# Side-chain replacements in a minibinder against V-type ATP synthase subunit F

The binder covered a largely hydrophobic surface on subunit F of the V-type ATP synthase from Thermofilaceae. This surface ran from a helix near the target's N-terminus, across several strands, to a loop and helix near its C-terminus. The binder was a 70-residue protein with three helices.

Target sequence: MSVVAIGATETIDPLRLLGFEVIKVSEKPSQEEEEAIISKILESKVAMIEGEIYALISNRLSEVMAVMKEPPLLVVVPSSSKASTHRLEELYNKLSLAVGVRLKWVKRE

Starting binder sequence: QSLFEYEKVAIKPYMKPKTRKDSKKAAIAIYRAAIKYLEENADLDDPEERKVYFYDVEESRLQIILIKLQ

Predicted structure:
């Protein structure tokens, strides 16, 4: 299956009607569940992942994806109301490398 | 309300990607649907939800740019 959605919330279940292969996981996945999630993401073309689940596996995912010729495209969606500045800093760093100039995230208040 | 209710027509044609270009279109369509959902449903009178809204929309826009640059 080429487009998957991984998450713990009830809001991902209807995504099956849009063509996603939906993988529903516990909010506190076991090590075995985490390995299954990672394997499924790496087999996919596009993976939509709830932010709380992504945070648990992101380091291991990044390590494997860095050596792949054609890694899956990740769509990380927030599942909580807490603001996250670390992800934005990471994205600005990636964009800076891609365009060859230094861009900095500026915290909004 | 869910992403499904607002954007099913906008996303569904992209869910069987055959090429890397198709996969990019799918990822972009999903991010655009997320932005539209947030624009239509976020309670911007709540300071904490307003903060999360701006971060989520900014992140989604940056991700679209990064995908297009690949």
């Amino acid at each position: 299956m080429s487009v998957v959605a991984i998450g713990a919330t009830e809001t991902i279940d209807p995504l099956r009607l849009l063509g996603f292969e939906v993988i529903k996981v516990s909010e506190k996945p076991s090590q075995e569940e985490e390995e299954a999630i990672i394997s499924k993401i790496l087999e996919s073309k596009v993976a939509m992942i709830e932010g709380e689940i992504y945070a648990l596996i992101s380091n291991r995912l990044s390590e494997v994806m860095a050596v792949m010729k054609e890694p899956p495209l990740l769509v990380v969606v927030p599942s909580s109301s807490k603001a996250s500045t670390h992800r934005l800093e990471e994205l600005y760093n990636k964009l800076s490398l891609a365009v060859g100039v230094r861009l900095k995230w500026v915290k909004r208040e | 309300q869910s992403l499904f209710e607002y954007e099913k027509v906008a996303i569904k044609p992209y869910m069987k990607p055959k090429t890397r270009k198709d996969s990019k279109k799918a990822a972009i369509a999903i991010y655009r649907a997320a932005i539209k959902y947030l624009e239509e449903n976020a309670d911007l009178d709540d300071p904490e939800e307003r903060k999360v809204y701006f971060y989520d929309v900014e992140e989604s826009r940056l991700q679209i740019i990064l995908i297009k640059l690949q």

Every structure and outcome described here was computed, and none was measured in the laboratory. Each round made one replacement in the template, the best design up to that point, and compared the variant with it.

## Round 1: Tyr31→Phe

Tyr31, in the binder's second helix, lay against target Val75 and hydrogen-bonded to the backbone of target Leu74 and Val76. With phenylalanine there, predicted affinity decreased, and the template was kept.

The variant could not be placed on the target with confidence. Phenylalanine lacks only tyrosine's hydroxyl, which suggests that the bonds from this group to the target's strand helped to anchor the binder.

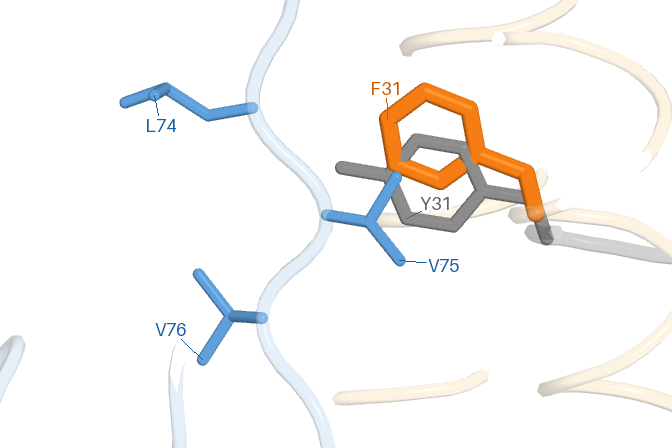
Tyr31→Phe beside target Leu74, Val75 and Val76, with the old side chain in gray, the new one in orange and target residues in blue. The close-ups each come from a single predicted structure, whose polar contacts are dashed; the discussion ignores those that don't recur across predictions.

## Round 2: Ile11→Ser

Ile11, in the binder's first helix, only grazed target Leu18 and Phe20. The serine variant was predicted to bind more weakly, so isoleucine stayed.

No reliable binding arrangement emerged. A small polar side chain may have removed hydrophobic packing that supported the first helix, although the light target contacts alone did not explain the loss.

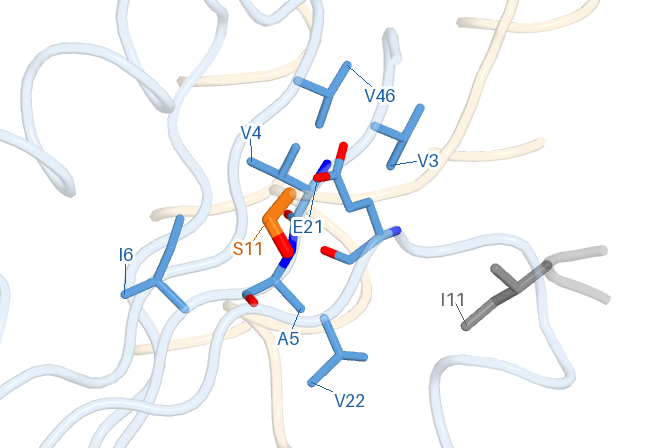
Ile11→Ser, with the variant overlaid on the template's pose and target Val3, Val4, Ala5, Ile6, Glu21, Val22 and Val46 shown.

## Round 3: Val52→Ser

Val52, in the binder's third helix, rested on Lys82 in a target loop. Serine left predicted affinity about the same and was not adopted.

Ser52 brushed target Ser81 and Ala83. The binder also shifted, separating its Phe4 from target Leu18 and its Tyr55 from target Thr85. Valine's contact with the loop apparently contributed little.

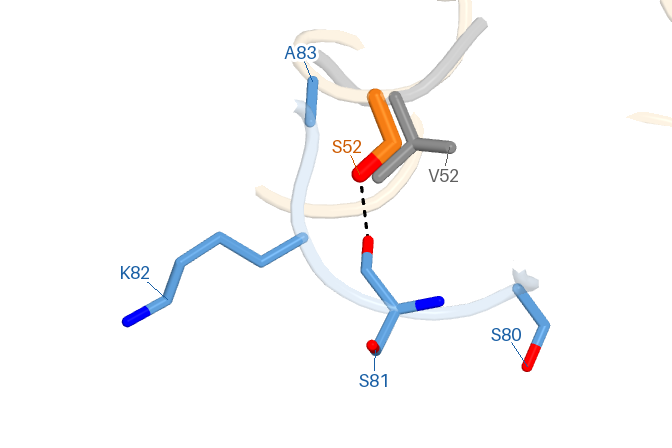
Val52→Ser beside target Ser80, Ser81, Lys82 and Ala83.

## Round 4: Leu3→Ile

Leu3, early in the binder's first helix, had no consistent contact with the target. Predicted affinity was essentially unchanged with isoleucine, and the template stood.

Ile3 found no lasting partner either. Exchanging similar hydrophobic side chains outside the contact surface probably altered little that mattered to the target.

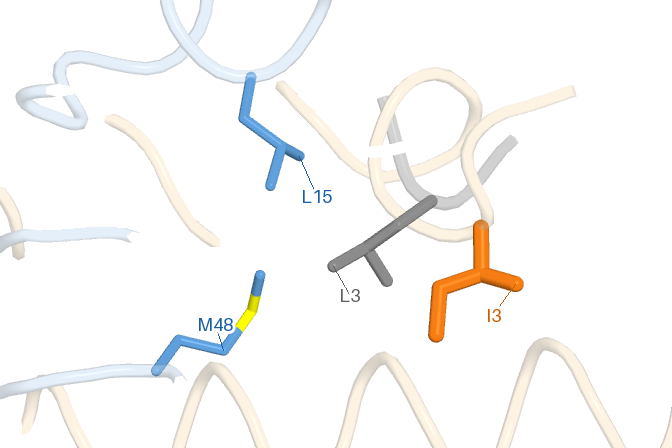
Leu3→Ile, shown with target Leu15 and Met48.

## Round 5: Ala26→Leu

Ala26, in the binder's second helix, just reached target Val46. Replacing it with leucine increased predicted affinity, and this variant became the template.

Leu26 packed against Val3 and Val46 in the target's strands. The longer side chain likely filled space that alanine's methyl group left open, shielding more hydrophobic surface from water.

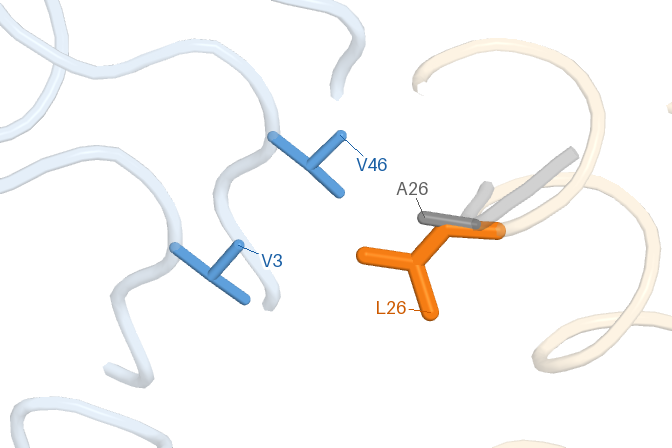
Ala26→Leu beside target Val3 and Val46.

## Round 6: Leu26→Val

The binder's new Leu26, lying against target Val3 and Val46, was next shortened to valine. Predicted affinity was lower, so leucine was retained.

Val26 still met both target valines, but other contacts changed. Binder Glu7, Lys51 and Val52 picked up target Leu15, Glu109 and Ser81, respectively. Meanwhile, binder Met15 left target Leu18, and the backbone of binder Pro17 lost a hydrogen bond to target Lys45. Valine's shorter reach and poorer suitability for helices may both have counted: touching the same partners need not mean fitting them equally well.

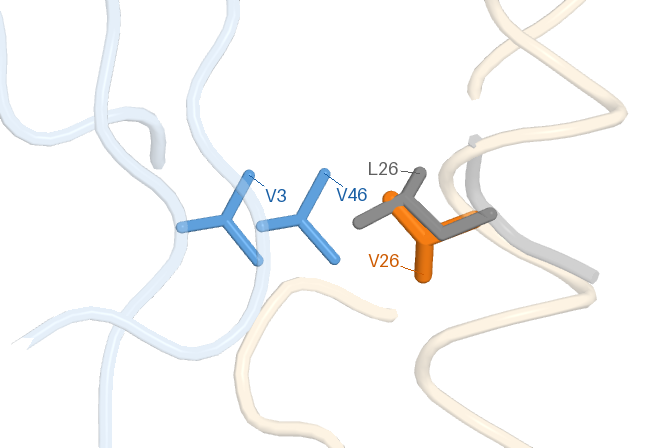
Leu26→Val beside target Val3 and Val46.

## Round 7: Gln1→Val

Gln1, at the binder's N-terminus, lay against target Thr11 in this template. Valine made no appreciable difference to predicted affinity, and glutamine remained.

Val1 had no persistent target contact. Chain ends are often mobile, which may be why giving up this interaction cost so little.

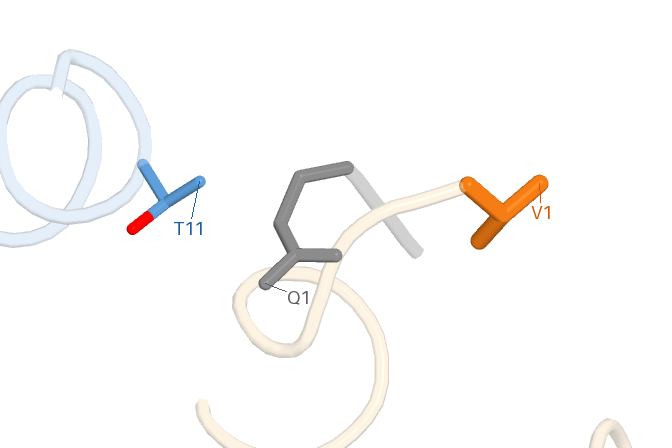
Gln1→Val, shown with target Thr11.

## Round 8: Lys51→Tyr

Lys51, in the binder's third helix, had touched target Ala83 in the starting design but had no regular partner in the current template. The tyrosine variant was predicted to bind far more weakly and was set aside.

Its position on the target was uncertain, and the contacts did not account for so large a drop. A bulky ring may have been hard to accommodate, or lysine's positive charge may have mattered.

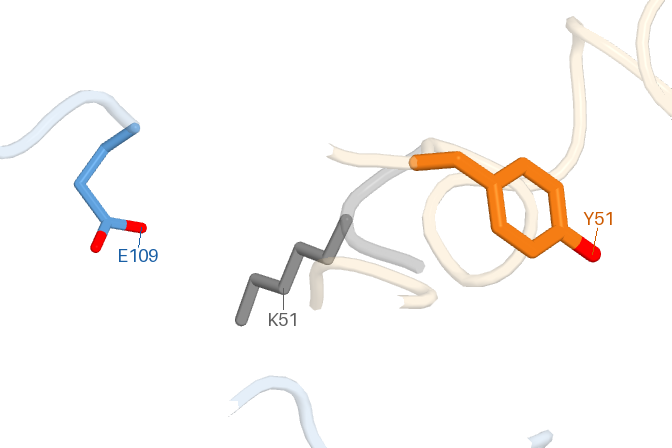
Lys51→Tyr, with the variant overlaid on the template's pose and target Glu109 shown.

## Round 9: Phe54→Tyr

Phe54, in the binder's third helix, made glancing contact with target Arg108. Predicted affinity held about level with tyrosine, leaving the template as it was.

Tyr54 did not engage the target consistently, and the backbone hydrogen bond from binder Pro17 to target Lys45 disappeared. Unlike the hydroxyl of binder Tyr31, this one seemed to have no useful partner.

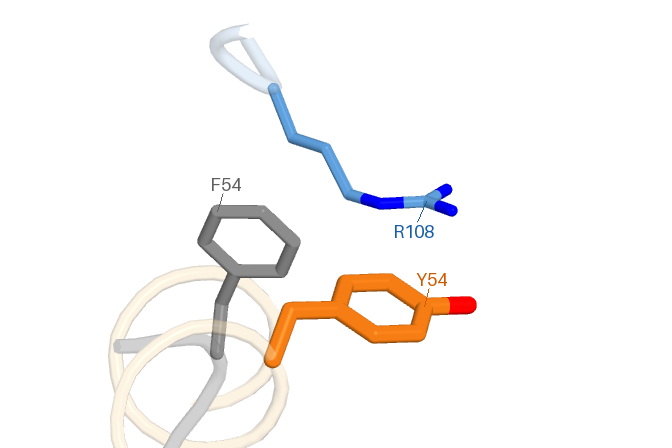
Phe54→Tyr, shown with target Arg108.

## Round 10: Glu7→Leu

Glu7, in the binder's first helix, lightly touched target Leu15, Leu18 and Met48. With leucine, the binder was predicted to bind more tightly, and Leu7 joined Leu26 in the template.

Leu7 settled against target Met48, while binder Met15 lost its packing with target Leu18. Burying a carboxylate among nonpolar side chains is costly, so the gain plausibly came from removing the charge as well as from adding hydrophobic contact.

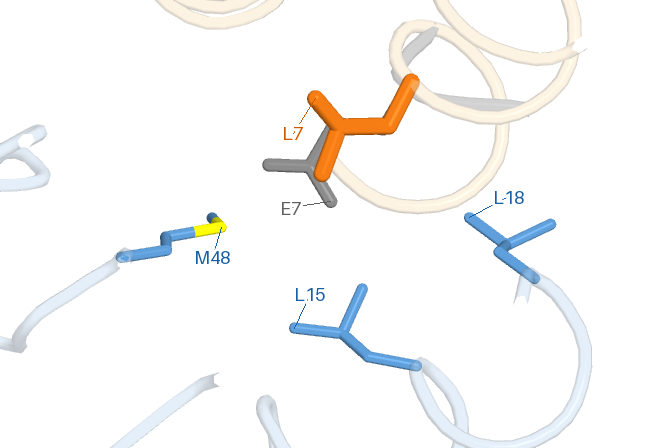
Glu7→Leu beside target Leu15, Leu18 and Met48.

## Round 11: Met15→Gly

Met15, late in the binder's first helix, lay across target Val3, Gly19 and Phe20. Predicted affinity decreased with glycine, and methionine was kept.

Gly15 had no stable contact with the target, and binder Leu26 came away from target Val46. Removing the side chain probably uncovered a hydrophobic patch, and glycine's flexibility may also have loosened the helix.

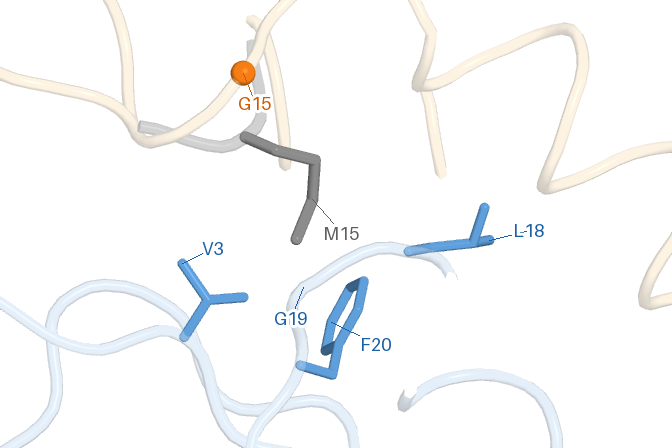
Met15→Gly beside target Val3, Leu18, Gly19 and Phe20.

## Round 12: Val52→Glu

Binder Val52, still resting on target Lys82, was replaced with glutamate. Predicted affinity was similar to the template's, and the replacement was not carried forward.

Despite their opposite charges, binder Glu52 formed no lasting salt bridge with target Lys82, nor any other firm contact. Binder Glu59 gained target Leu88, whereas binder Leu7 lost target Met48 and binder Tyr55 lost target Ala83 and Thr85. Together with the serine result, this suggested a tolerant position, perhaps open to solvent.

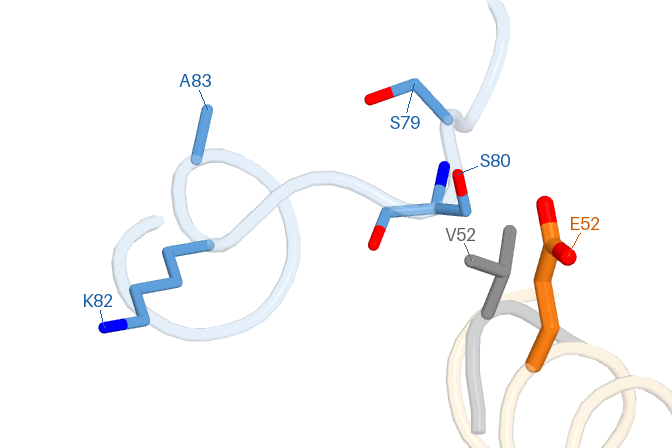
Val52→Glu, shown with target Ser79, Ser80, Lys82 and Ala83.

## Round 13: Lys24→Arg

Lys24, in the binder's second helix, leaned on target Leu73. The arginine variant was predicted to bind about as tightly, so lysine stayed.

Arg24 met the same target leucine. Both side chains carry a positive charge on a hydrocarbon stem, and either stem could presumably supply this contact.

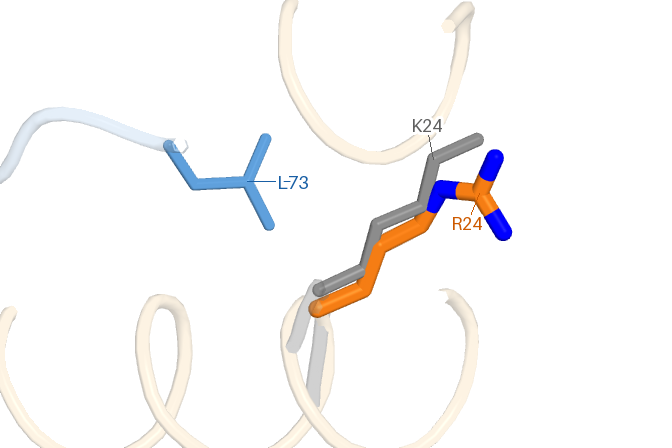
Lys24→Arg beside target Leu73.

## Round 14: Met15→Ser

Binder Met15, covering target Val3, Gly19 and Phe20, was this time changed to serine. Predicted affinity was lower, and the template kept methionine.

Ser15 merely skimmed target Leu18. Because serine and glycine both fell short, the loss of methionine's long nonpolar side chain was a likelier explanation than glycine's flexibility alone.

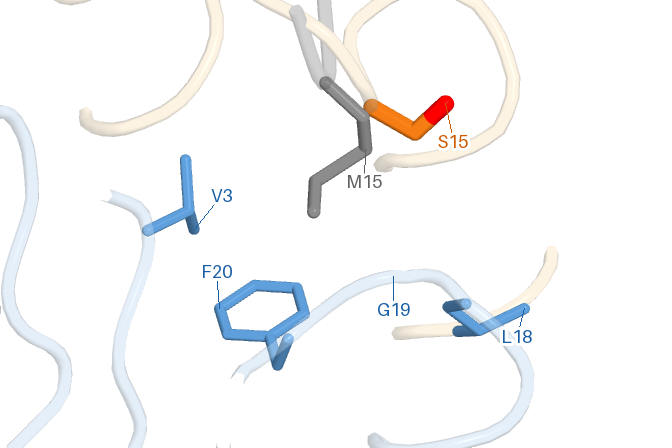
Met15→Ser beside target Val3, Leu18, Gly19 and Phe20.

## Round 15: Glu59→Leu

Glu59, in the binder's third helix, packed against target Arg87 and Leu91 and formed a salt bridge with that arginine. Leucine left predicted affinity roughly unchanged and was not taken up.

Leu59 contacted target Arg87, Leu88 and Leu91, while binder Val52 parted from target Lys82. Added hydrophobic packing may have offset the missing salt bridge.

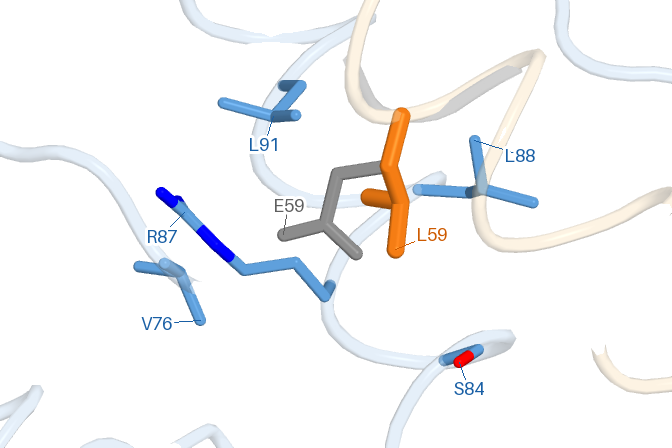
Glu59→Leu, shown with target Val76, Ser84, Arg87, Leu88 and Leu91.

## Round 16: Ala34→Ile

Ala34, in the binder's second helix, made no sustained contact with the target. Predicted affinity was higher with isoleucine, which was added to the template.

Ile34 reached target Pro78, just beyond the strand held by binder Tyr31, and binder Arg20 gained contact with target Glu70. The larger side chain probably bridged a gap, extending the hydrophobic interface onto the proline ring.

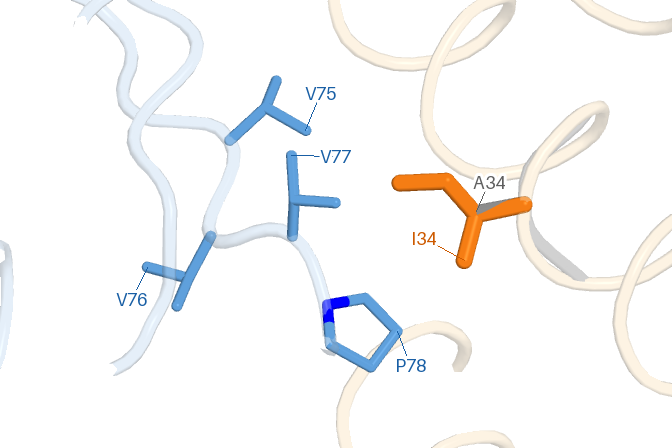
Ala34→Ile beside target Val75, Val76, Val77 and Pro78.

## Round 17: Ile11→Trp

In this template, binder Ile11 sat against target Phe20. With tryptophan, the binder was predicted to bind more weakly, and isoleucine was retained.

Trp11 packed against target Leu18 and Phe20 and hydrogen-bonded to that leucine's backbone, and binder Phe4 gained target Leu17. However, binder Met15 lost target Val3 and Gly19. The large ring may have crowded the methionine a helical turn away, costing more than its own contacts returned.

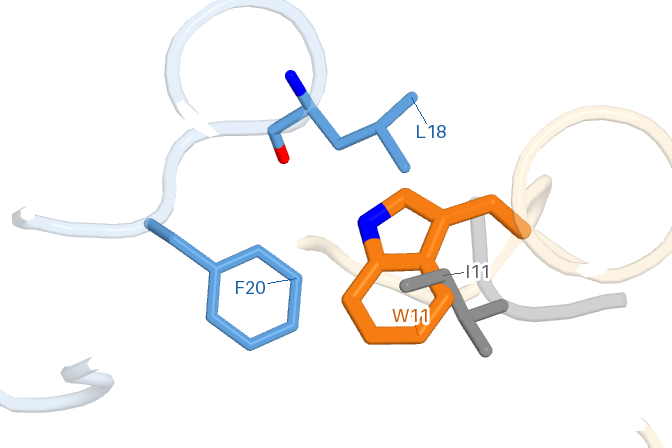
Ile11→Trp beside target Leu18 and Phe20.

## The final design

The highest-ranked design carried Glu7→Leu, Ala26→Leu and Ala34→Ile. Its predicted affinity was far higher than the starting design's, and its interface was modelled with confidence.

Final binder sequence: QSLFEYLKVAIKPYMKPKTRKDSKKLAIAIYRAIIKYLEENADLDDPEERKVYFYDVEESRLQIILIKLQ

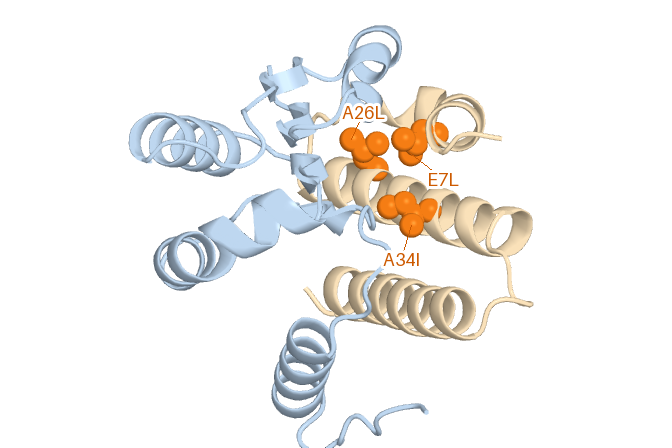
The whole final complex, with the target in pale blue, the binder in pale orange and side chains that differ from the start as orange spheres.

## What this target wants from a binder

The predictions favored aliphatic side chains sized to the target's hydrophobic surface: binder Leu7 against target Met48, Leu26 against target Val3 and Val46, and Ile34 against target Pro78. They also favored keeping binder Tyr31 for its bonds to the target's strand backbone, a long nonpolar residue such as Met15, and a medium-sized one such as Ile11.

Binder Phe4, Arg20, Ile30, Tyr55, Glu58, Leu62 and Leu66 also lined the modelled interface, but were never varied. Binder positions 1, 3, 24, 52, 54 and 59 tolerated the replacements tried, without predicted benefit.

The predictions disfavored removing the hydroxyl at binder position 31, shrinking the side chains at 15 or 26, leaving glutamate at 7, and placing serine or tryptophan at 11. They weighed most heavily against tyrosine in place of binder Lys51.